# Mutating a nanobody against a bacterial ryanodine receptor sequence

The starting design is a 115-residue nanobody that sits against helices and neighboring loops of its target, the bacterial ryanodine receptor Ryr (possibly a single domain of it).

Target: MKETYTPQSVDTSKINLPGSIMELVELLAQNSHDIWAQRRIQEGWTFGTSRDDVNKKHPCLVPYQQLPESEKEYDRDSVTATIKVIIALGYVIEKRKETFNDKKLHRFT

Starting binder: QLQLVESGGGLVQAGGSMRLSCAASRNIYGFSMGWHRQAPGKQRELVAKILSGWINYADSVKGRFTISRDNTKNTVYLQMNSLKVEDTAVYYCAAYDIAEKVFYWGQGTQVTVSS

Here is the predicted structure of the unmutated complex.
């Protein structure tokens, strides 16, 4: 008999994200949406006001900023869930602070 | 497809407690599961949602309601404590398919909180 697959996720119920991570969540949510949309477009999908699998129309095939907030929240949820796993597994997430040398590099690009 | 059936609703006095259940027709891995409600004359609103242990609540229910899921039973629960008359609504179970970006909805269960 085939073994039954029972997926088990990491317990993140006690992980609280600092408010400083919310800007990162927004950027990652937008990027996640763009990757999803690129894949759909590559597969022949286009925008339509309602989902239509026969004609490959999807109402979320718009720029992230044009999504309803409820749709953006689901992208944020997915990113947040992943970030919580990273922290629960013992990693830290820090944004590199801009230094004097970094500012000089920007002038040459 | 995914079918959702709510149960556990009914009449309860203010200050009381009630537990709603939502049975899914198949496994719920890959879904953001949640509860929404619609009071008479109002728009449907999110009450609570859960994804891989991440939980979000509407401000109006924080501290009183608890969402949970049992993936082995394909079931989502909403424990409602300290109920108020304002919680009176039809409660709908919802599943959001993250990969397809599509919602599945149950038929709803009535919760009535009397004073």
């Amino acid at each position: 008999m085939k073994e039954t697959y029972t997926p088990q996720s990491v317990d993140t119920s006690k992980i609280n994200l600092p408010g400083s991570i919310m800007e990162l969540v927004e950027l990652l949510a937008q990027n996640s949406h763009d990757i999803w949309a690129q894949r759909r477009i590559q597969e022949g999908w286009t925008f339509g006001t309602s989902r239509d699998d026969v004609n490959k129309k999807h109402p979320c095939l718009v720029p992230y900023q044009q999504l309803p907030e409820s749709e953006k929240e689901y992208d944020r949820d997915s990113v947040t869930a992943t970030i919580k796993v990273i922290i629960a597994l013992g990693y830290v997430i820090e944004k590199r602070k801009e230094t004097f040398n970094d500012k000089k590099l920007h002038r040459f690009t | 497809q995914l079918q959702l059936v709510e149960s556990g609703g009914g009449l309860v006095q203010a200050g009381g407690s009630m537990r709603l259940s939502c049975a899914a027709s198949r496994n719920i891995y890959g879904f953001s599961m949640g509860w929404h409600r619609q009071a008479p004359g109002k728009q449907r609103e999110l009450v609570a949602k859960i994804l891989s242990g991440w939980i979000n609540y509407a401000d109006s229910v924080k501290g009183r309601f608890t969402i949970s899921r049992d993936n082995t039973k394909n079931t989502v629960y909403l424990q409602m404590n300290s109920l108020k008359v304002e919680d009176t609504a039809v409660y709908y179970c919802a599943a959001y398919d993250i990969a397809e970006k599509v919602f599945y909805w149950g038929q709803g269960t009535q919760v009535t909180v009397s004073s």

All structures and outcomes here come from computation, with no affinity measured. Numbering runs sequentially along each chain and follows no antibody scheme.

The binder's CDR1 touches target P7 and Y74, and CDR2 lies along the target helix from Y74 to K84. CDR3 reaches from target E71, Y74 and D75 across to W36, R40 and the loop residues R51, H58 and C60. Each step mutates the template, meaning the best design so far.

## Step 1: Y96F/K101R

In CDR3, Y96 hydrogen-bonds to target E71 and rests against E71 and Y74. Binder K101 lies against target W36 and C60 and forms a salt bridge with D75. Does Y96F/K101R strengthen binding?

Prediction: No, binding gets weaker, and the template stays. The variant cannot be placed reliably. Losing the tyrosine hydroxyl or fitting in arginine's broader tip could be responsible.

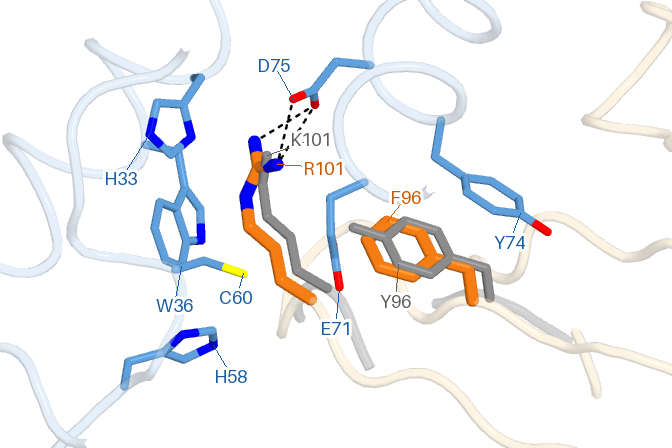
Y96F/K101R near target W36, E71, Y74 and D75, with old side chains gray, new ones orange and target residues blue. Throughout, dashed lines are the polar contacts of just the one model drawn; the description keeps to bonds found in a majority of the models.

## Step 2: G53R/E100L

G53 in CDR2 grazes target T12. E100 in CDR3 forms salt bridges with target R40 and R51, plus backbone hydrogen bonds to R51 and H58. How would binding shift with G53R/E100L?

Prediction: It would likely weaken, so neither mutation is kept. No dependable pose emerges. Leucine cannot pair with the target's arginines, a plausible cost, but the bulky R53 may also interfere.

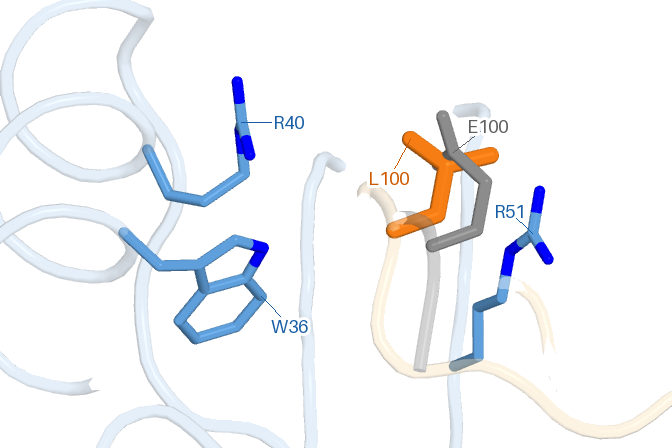
E100L beside target W36, R40 and R51.

## Step 3: E100V/K101G

These CDR3 neighbors meet opposite charges: E100 pairs with target R40 and R51, and K101 with target D75. What's the binding verdict on E100V/K101G?

Prediction: Unfavorable, with weaker binding, and the template is unchanged. The new contacts are uncertain. Removing both charges probably costs the salt bridges, and glycine may also loosen the loop.

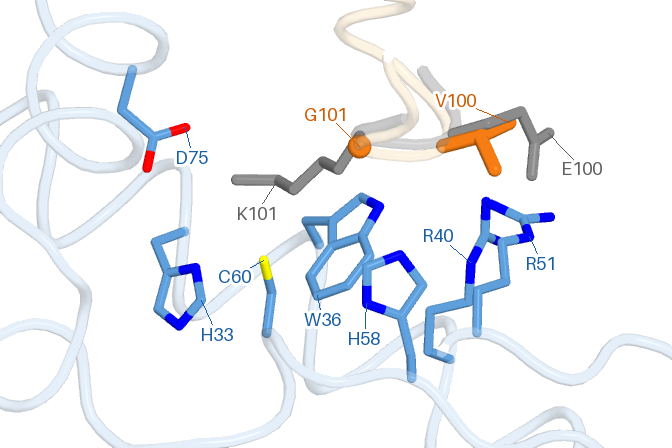
E100V/K101G laid onto the template's pose, near target W36, R40, R51 and D75.

## Step 4: Y29F/W54D

Y29 in CDR1 leans on target P7, while W54 in CDR2 covers target D77, T80 and K84. Will Y29F/W54D let the binder engage the target more strongly?

Prediction: No, about as strongly, so the pair is set aside. F29 still meets target P7, and D54 forms a salt bridge with target K84, while binder K49 loses its packing against target D77. The new charge pair may offset the lost packing.

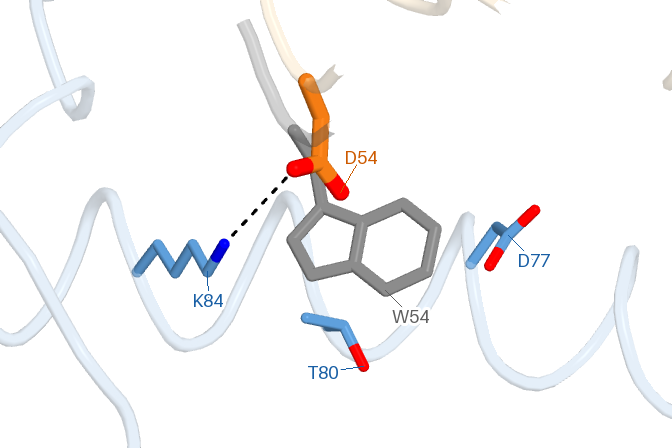
W54D beside target D77, T80 and K84.

## Step 5: G53S/I98F

G53 in CDR2 only brushes target T12, and I98 in CDR3 hardly reaches target S78. Is G53S/I98F a neutral change for binding?

Prediction: No, it's beneficial, and both mutations enter the template. F98 settles against target Y74 and S78. S53 lightly touches target D11 and T12, and binder S52 gains a hydrogen bond to target S9. The aromatic ring may fill space along the helix while serine adjusts CDR2, but their contributions cannot be separated.

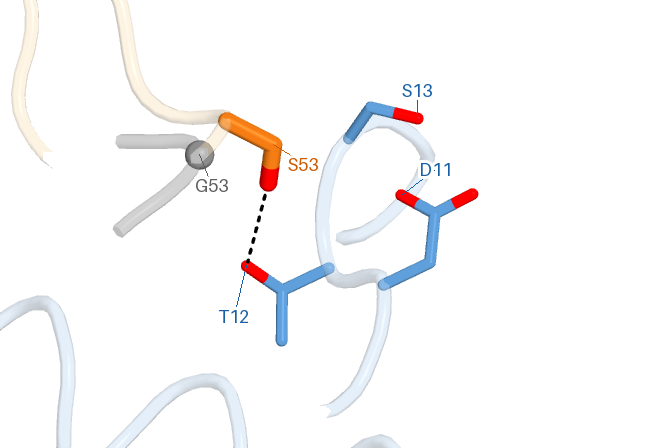
G53S beside target D11, T12 and S13.

## Step 6: L51M/E100D

Binder L51, in CDR2, now rests on target D77, and binder E100 pairs with target R40 and R51. Is L51M/E100D a help, a hindrance or neither?

Prediction: Neither, really, and the template stays. D100 keeps the salt bridges, suggesting that a shorter acid can serve here. M51 makes only glancing contact, and the backbone hydrogen bond to target R51 disappears, as does the bond from binder S52 to target S9.

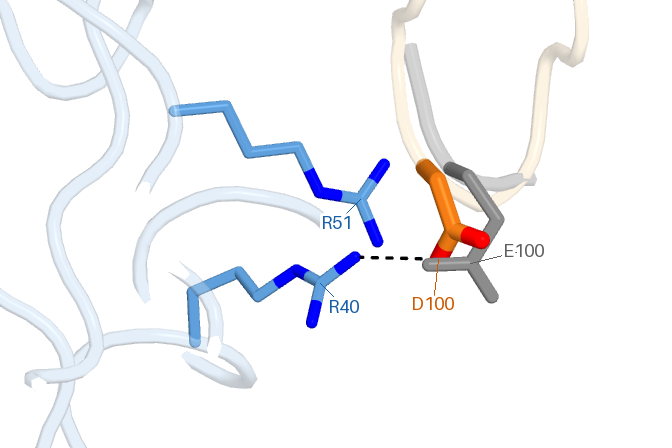
E100D beside target R40 and R51.

## Step 7: K49A

K49 in CDR2 lies against target D77 and forms a salt bridge with it. Does K49A strengthen binding?

Prediction: No, binding gets much weaker, so lysine stays. The variant has no trustworthy pose. Alanine lacks both the reach and the charge to meet target D77, which suggests that this pairing anchors the interface.

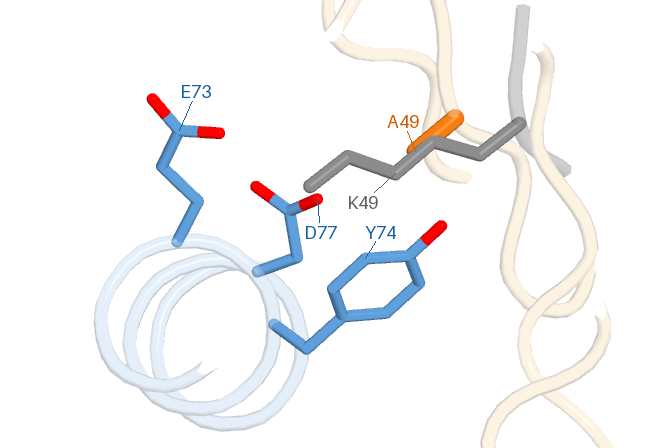
K49A near target E73, Y74 and D77.

## Step 8: S52T

S52 in CDR2 hydrogen-bonds to S9 in a target loop. How would binding shift if the binder took on S52T?

Prediction: It would probably not shift, and the mutation is dropped. T52 presses against target S9 without the hydrogen bond. Either that bond is worth little, or the added methyl group compensates.

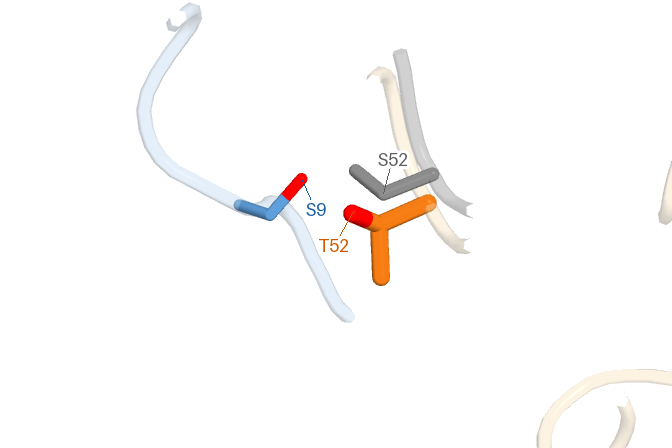
S52T beside target S9.

## Step 9: S52N/W54D

Binder S52 bonds to target S9, and binder W54 spreads over target D77, T80 and K84. What's the verdict on S52N/W54D?

Prediction: Favorable, with stronger binding, and this becomes the template. D54 lies against target K84 in a salt bridge, N52 skims target S9 and A81, and binder S53 gains a hydrogen bond to the backbone of target T12. W54D also appears in the neutral step 4, so the gain may depend on N52 or on the surrounding loop, which now includes S53.

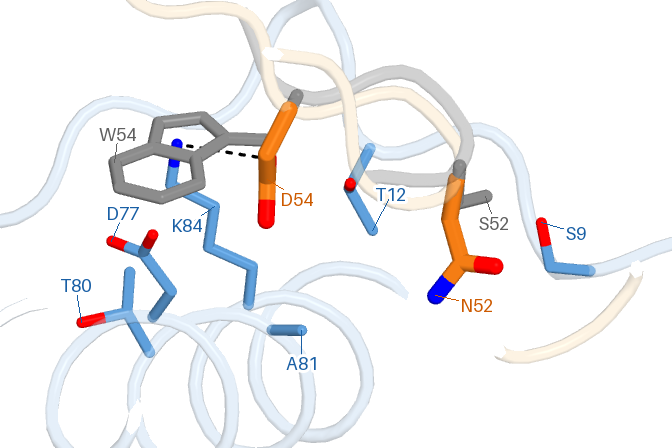
S52N/W54D near target S9, T12, A81 and K84.

## Step 10: N56F

N56 in CDR2 makes only faint contact with target D77. Will N56F let the binder engage more strongly?

Prediction: No, about as strongly, so asparagine stays. F56 finds no consistent partner on the target, probably because it lies at the edge of the interface.

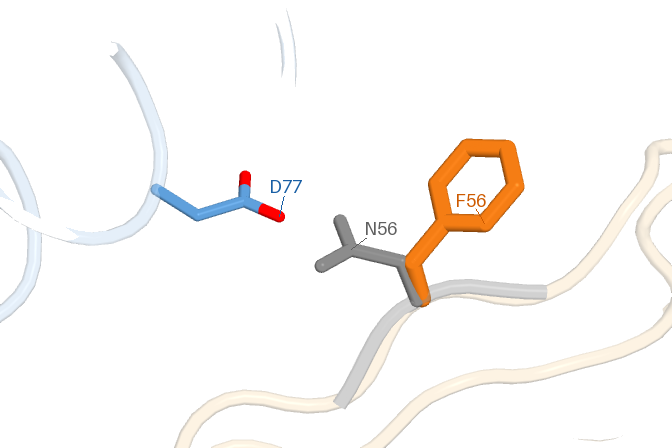
N56F near target D77.

## Step 11: Y29F/F103Y

Y29 in CDR1 rests on target P7, and F103 in CDR3 on target Y74. Is Y29F/F103Y neutral as far as binding goes?

Prediction: No, it's detrimental, and the template stands. Both rings keep their partners, and Y103 even adds a hydrogen bond to target Y74. The contacts do not explain the decline.

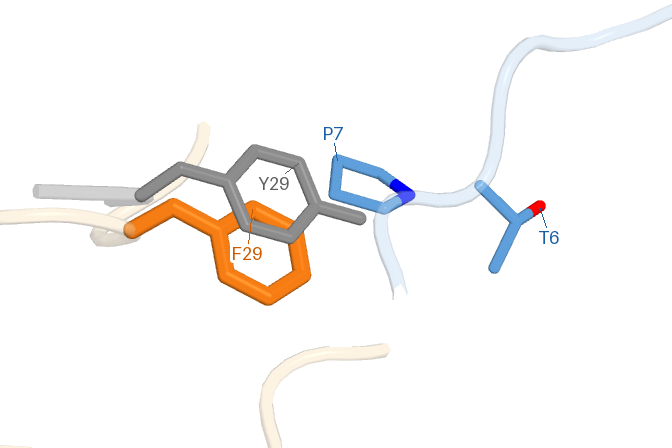
Y29F beside target T6 and P7.

## Step 12: S32R/A99L

S32 in CDR1 sits against target Y74, and A99 in CDR3 makes a backbone hydrogen bond to target W36. Does S32R/A99L help, hinder or do neither?

Prediction: It is a large hindrance, and both mutations are discarded. The binder's placement becomes uncertain. Each mutation enlarges a small residue close to the target, so crowding at either site is a reasonable guess.

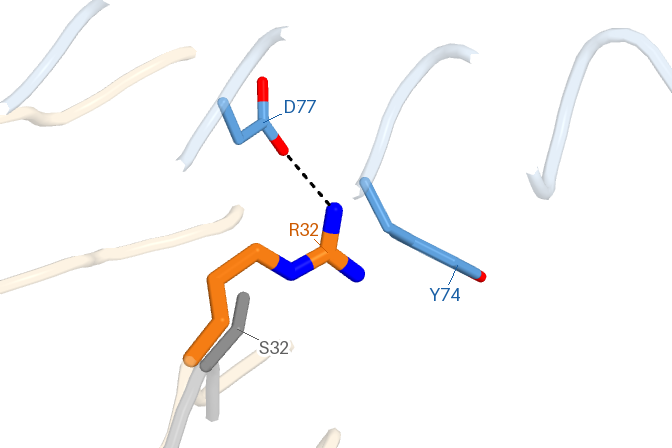
S32R near target Y74 and D77.

## Step 13: D54T

D54 in CDR2 touches target K84 and pairs with its charge. Does D54T strengthen binding?

Prediction: No, binding stays about the same, and aspartate remains. T54 hydrogen-bonds to target K84, while binder S53 loses its bonds to target T12. A neutral polar partner for the lysine appears sufficient.

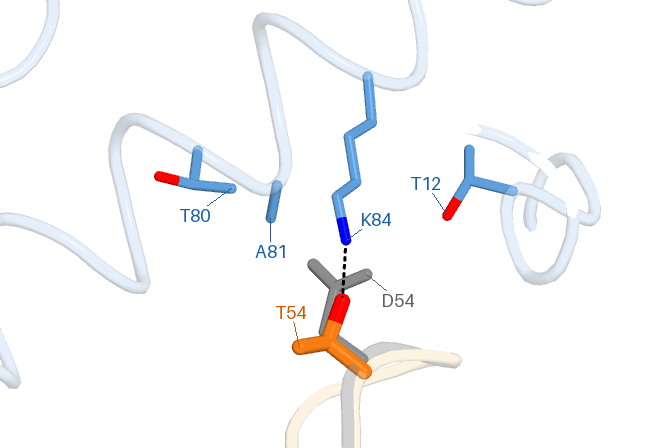
D54T near target T12, T80, A81 and K84.

## Step 14: F103L

The ring of F103, in CDR3, lies against target Y74. How would binding shift with F103L?

Prediction: It would probably strengthen, and L103 joins the template. Leucine keeps the contact with target Y74, while binder K49 stops packing against that ring. The contacts offer no clear cause, though a smaller side chain may fit more comfortably, which would also agree with step 11.

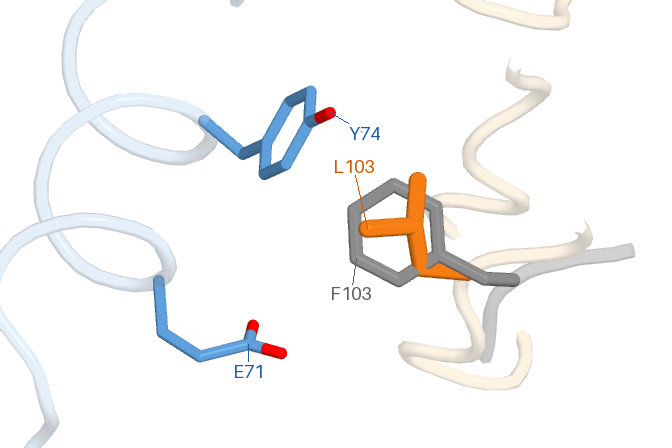
F103L beside target E71 and Y74.

## Step 15: Y29F/S53G

Binder Y29 meets target P7. Binder S53 now hydrogen-bonds to the backbone of target V10 and T12 and to the T12 side chain. What's the binding verdict on Y29F/S53G?

Prediction: Unfavorable, with weaker binding, so the template holds. F29 has no stable target contact, G53 merely grazes target T12, and binder N52 loses its packing against target S9. Removing the serine hydroxyl plausibly loosens the hold on this target loop, although Y29F may share the blame.

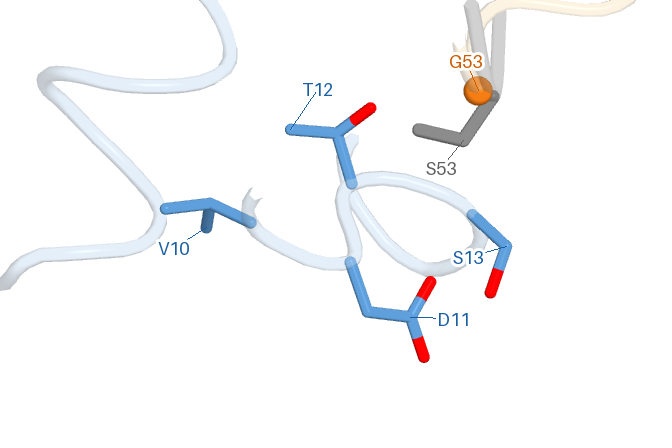
S53G beside target V10, D11, T12 and S13.

## Step 16: Y96I/L103R

In CDR3, Y96 and L103 both touch target Y74, and Y96 also lies against target E71 and hydrogen-bonds to it. Will Y96I/L103R let the binder engage more strongly?

Prediction: No, far less strongly, and neither mutation is kept. No reliable pose is found. Isoleucine lacks tyrosine's ring and hydroxyl, and arginine puts a long, charged side chain at a nonpolar contact, so either could disrupt the packing around target Y74.

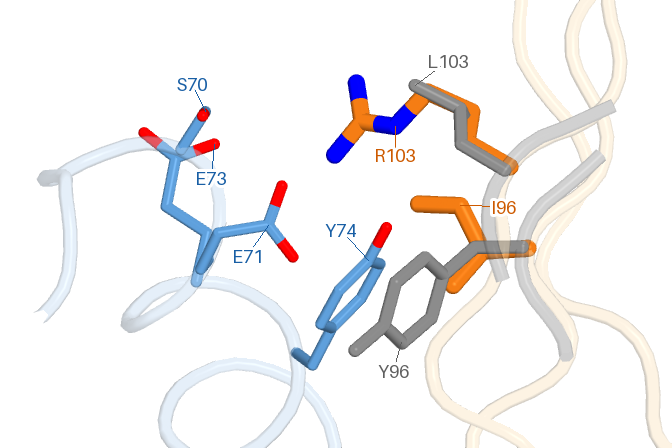
Y96I/L103R near target S70, E71, E73 and Y74.

## The resulting design

The best design is the template from step 14, carrying S52N/G53S/W54D/I98F/F103L. Its interface is modelled with confidence, and its predicted binding is far better than that of the start.

Final binder: QLQLVESGGGLVQAGGSMRLSCAASRNIYGFSMGWHRQAPGKQRELVAKILNSDINYADSVKGRFTISRDNTKNTVYLQMNSLKVEDTAVYYCAAYDFAEKVLYWGQGTQVTVSS

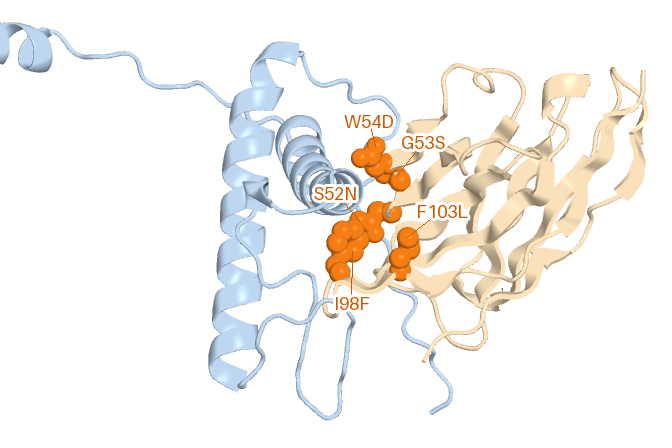
The whole final complex, with the target pale blue, the binder pale orange and the side chains that differ from the start as orange spheres.

## What this target wants from a binder

The predictions favor matched charges. The clearest case is binder K49 opposite target D77. Paired mutations also support an acid at binder position 100, either glutamate or aspartate, facing target R40 and R51, and lysine at binder position 101 facing target D75.

Around target Y74, they favor close packing from the binder: a small S32, tyrosine at 96 with its bond to target E71, phenylalanine at 98, and leucine in preference to an aromatic ring at 103. Of these, only L103 is tested alone.

At the CDR2 tip, they favor compact polar residues, with N52 and S53 along the target's S9 to T12 loop and aspartate or threonine at binder position 54 meeting target K84.

The predictions argue against stripping the charges from binder positions 49, 100 and 101, enlarging S32 and A99 together, or replacing Y96 and L103 with isoleucine and arginine. Binder Y29 is best left in place, since no variant carrying Y29F improves predicted binding, and an aromatic ring at position 56 brings no computed gain.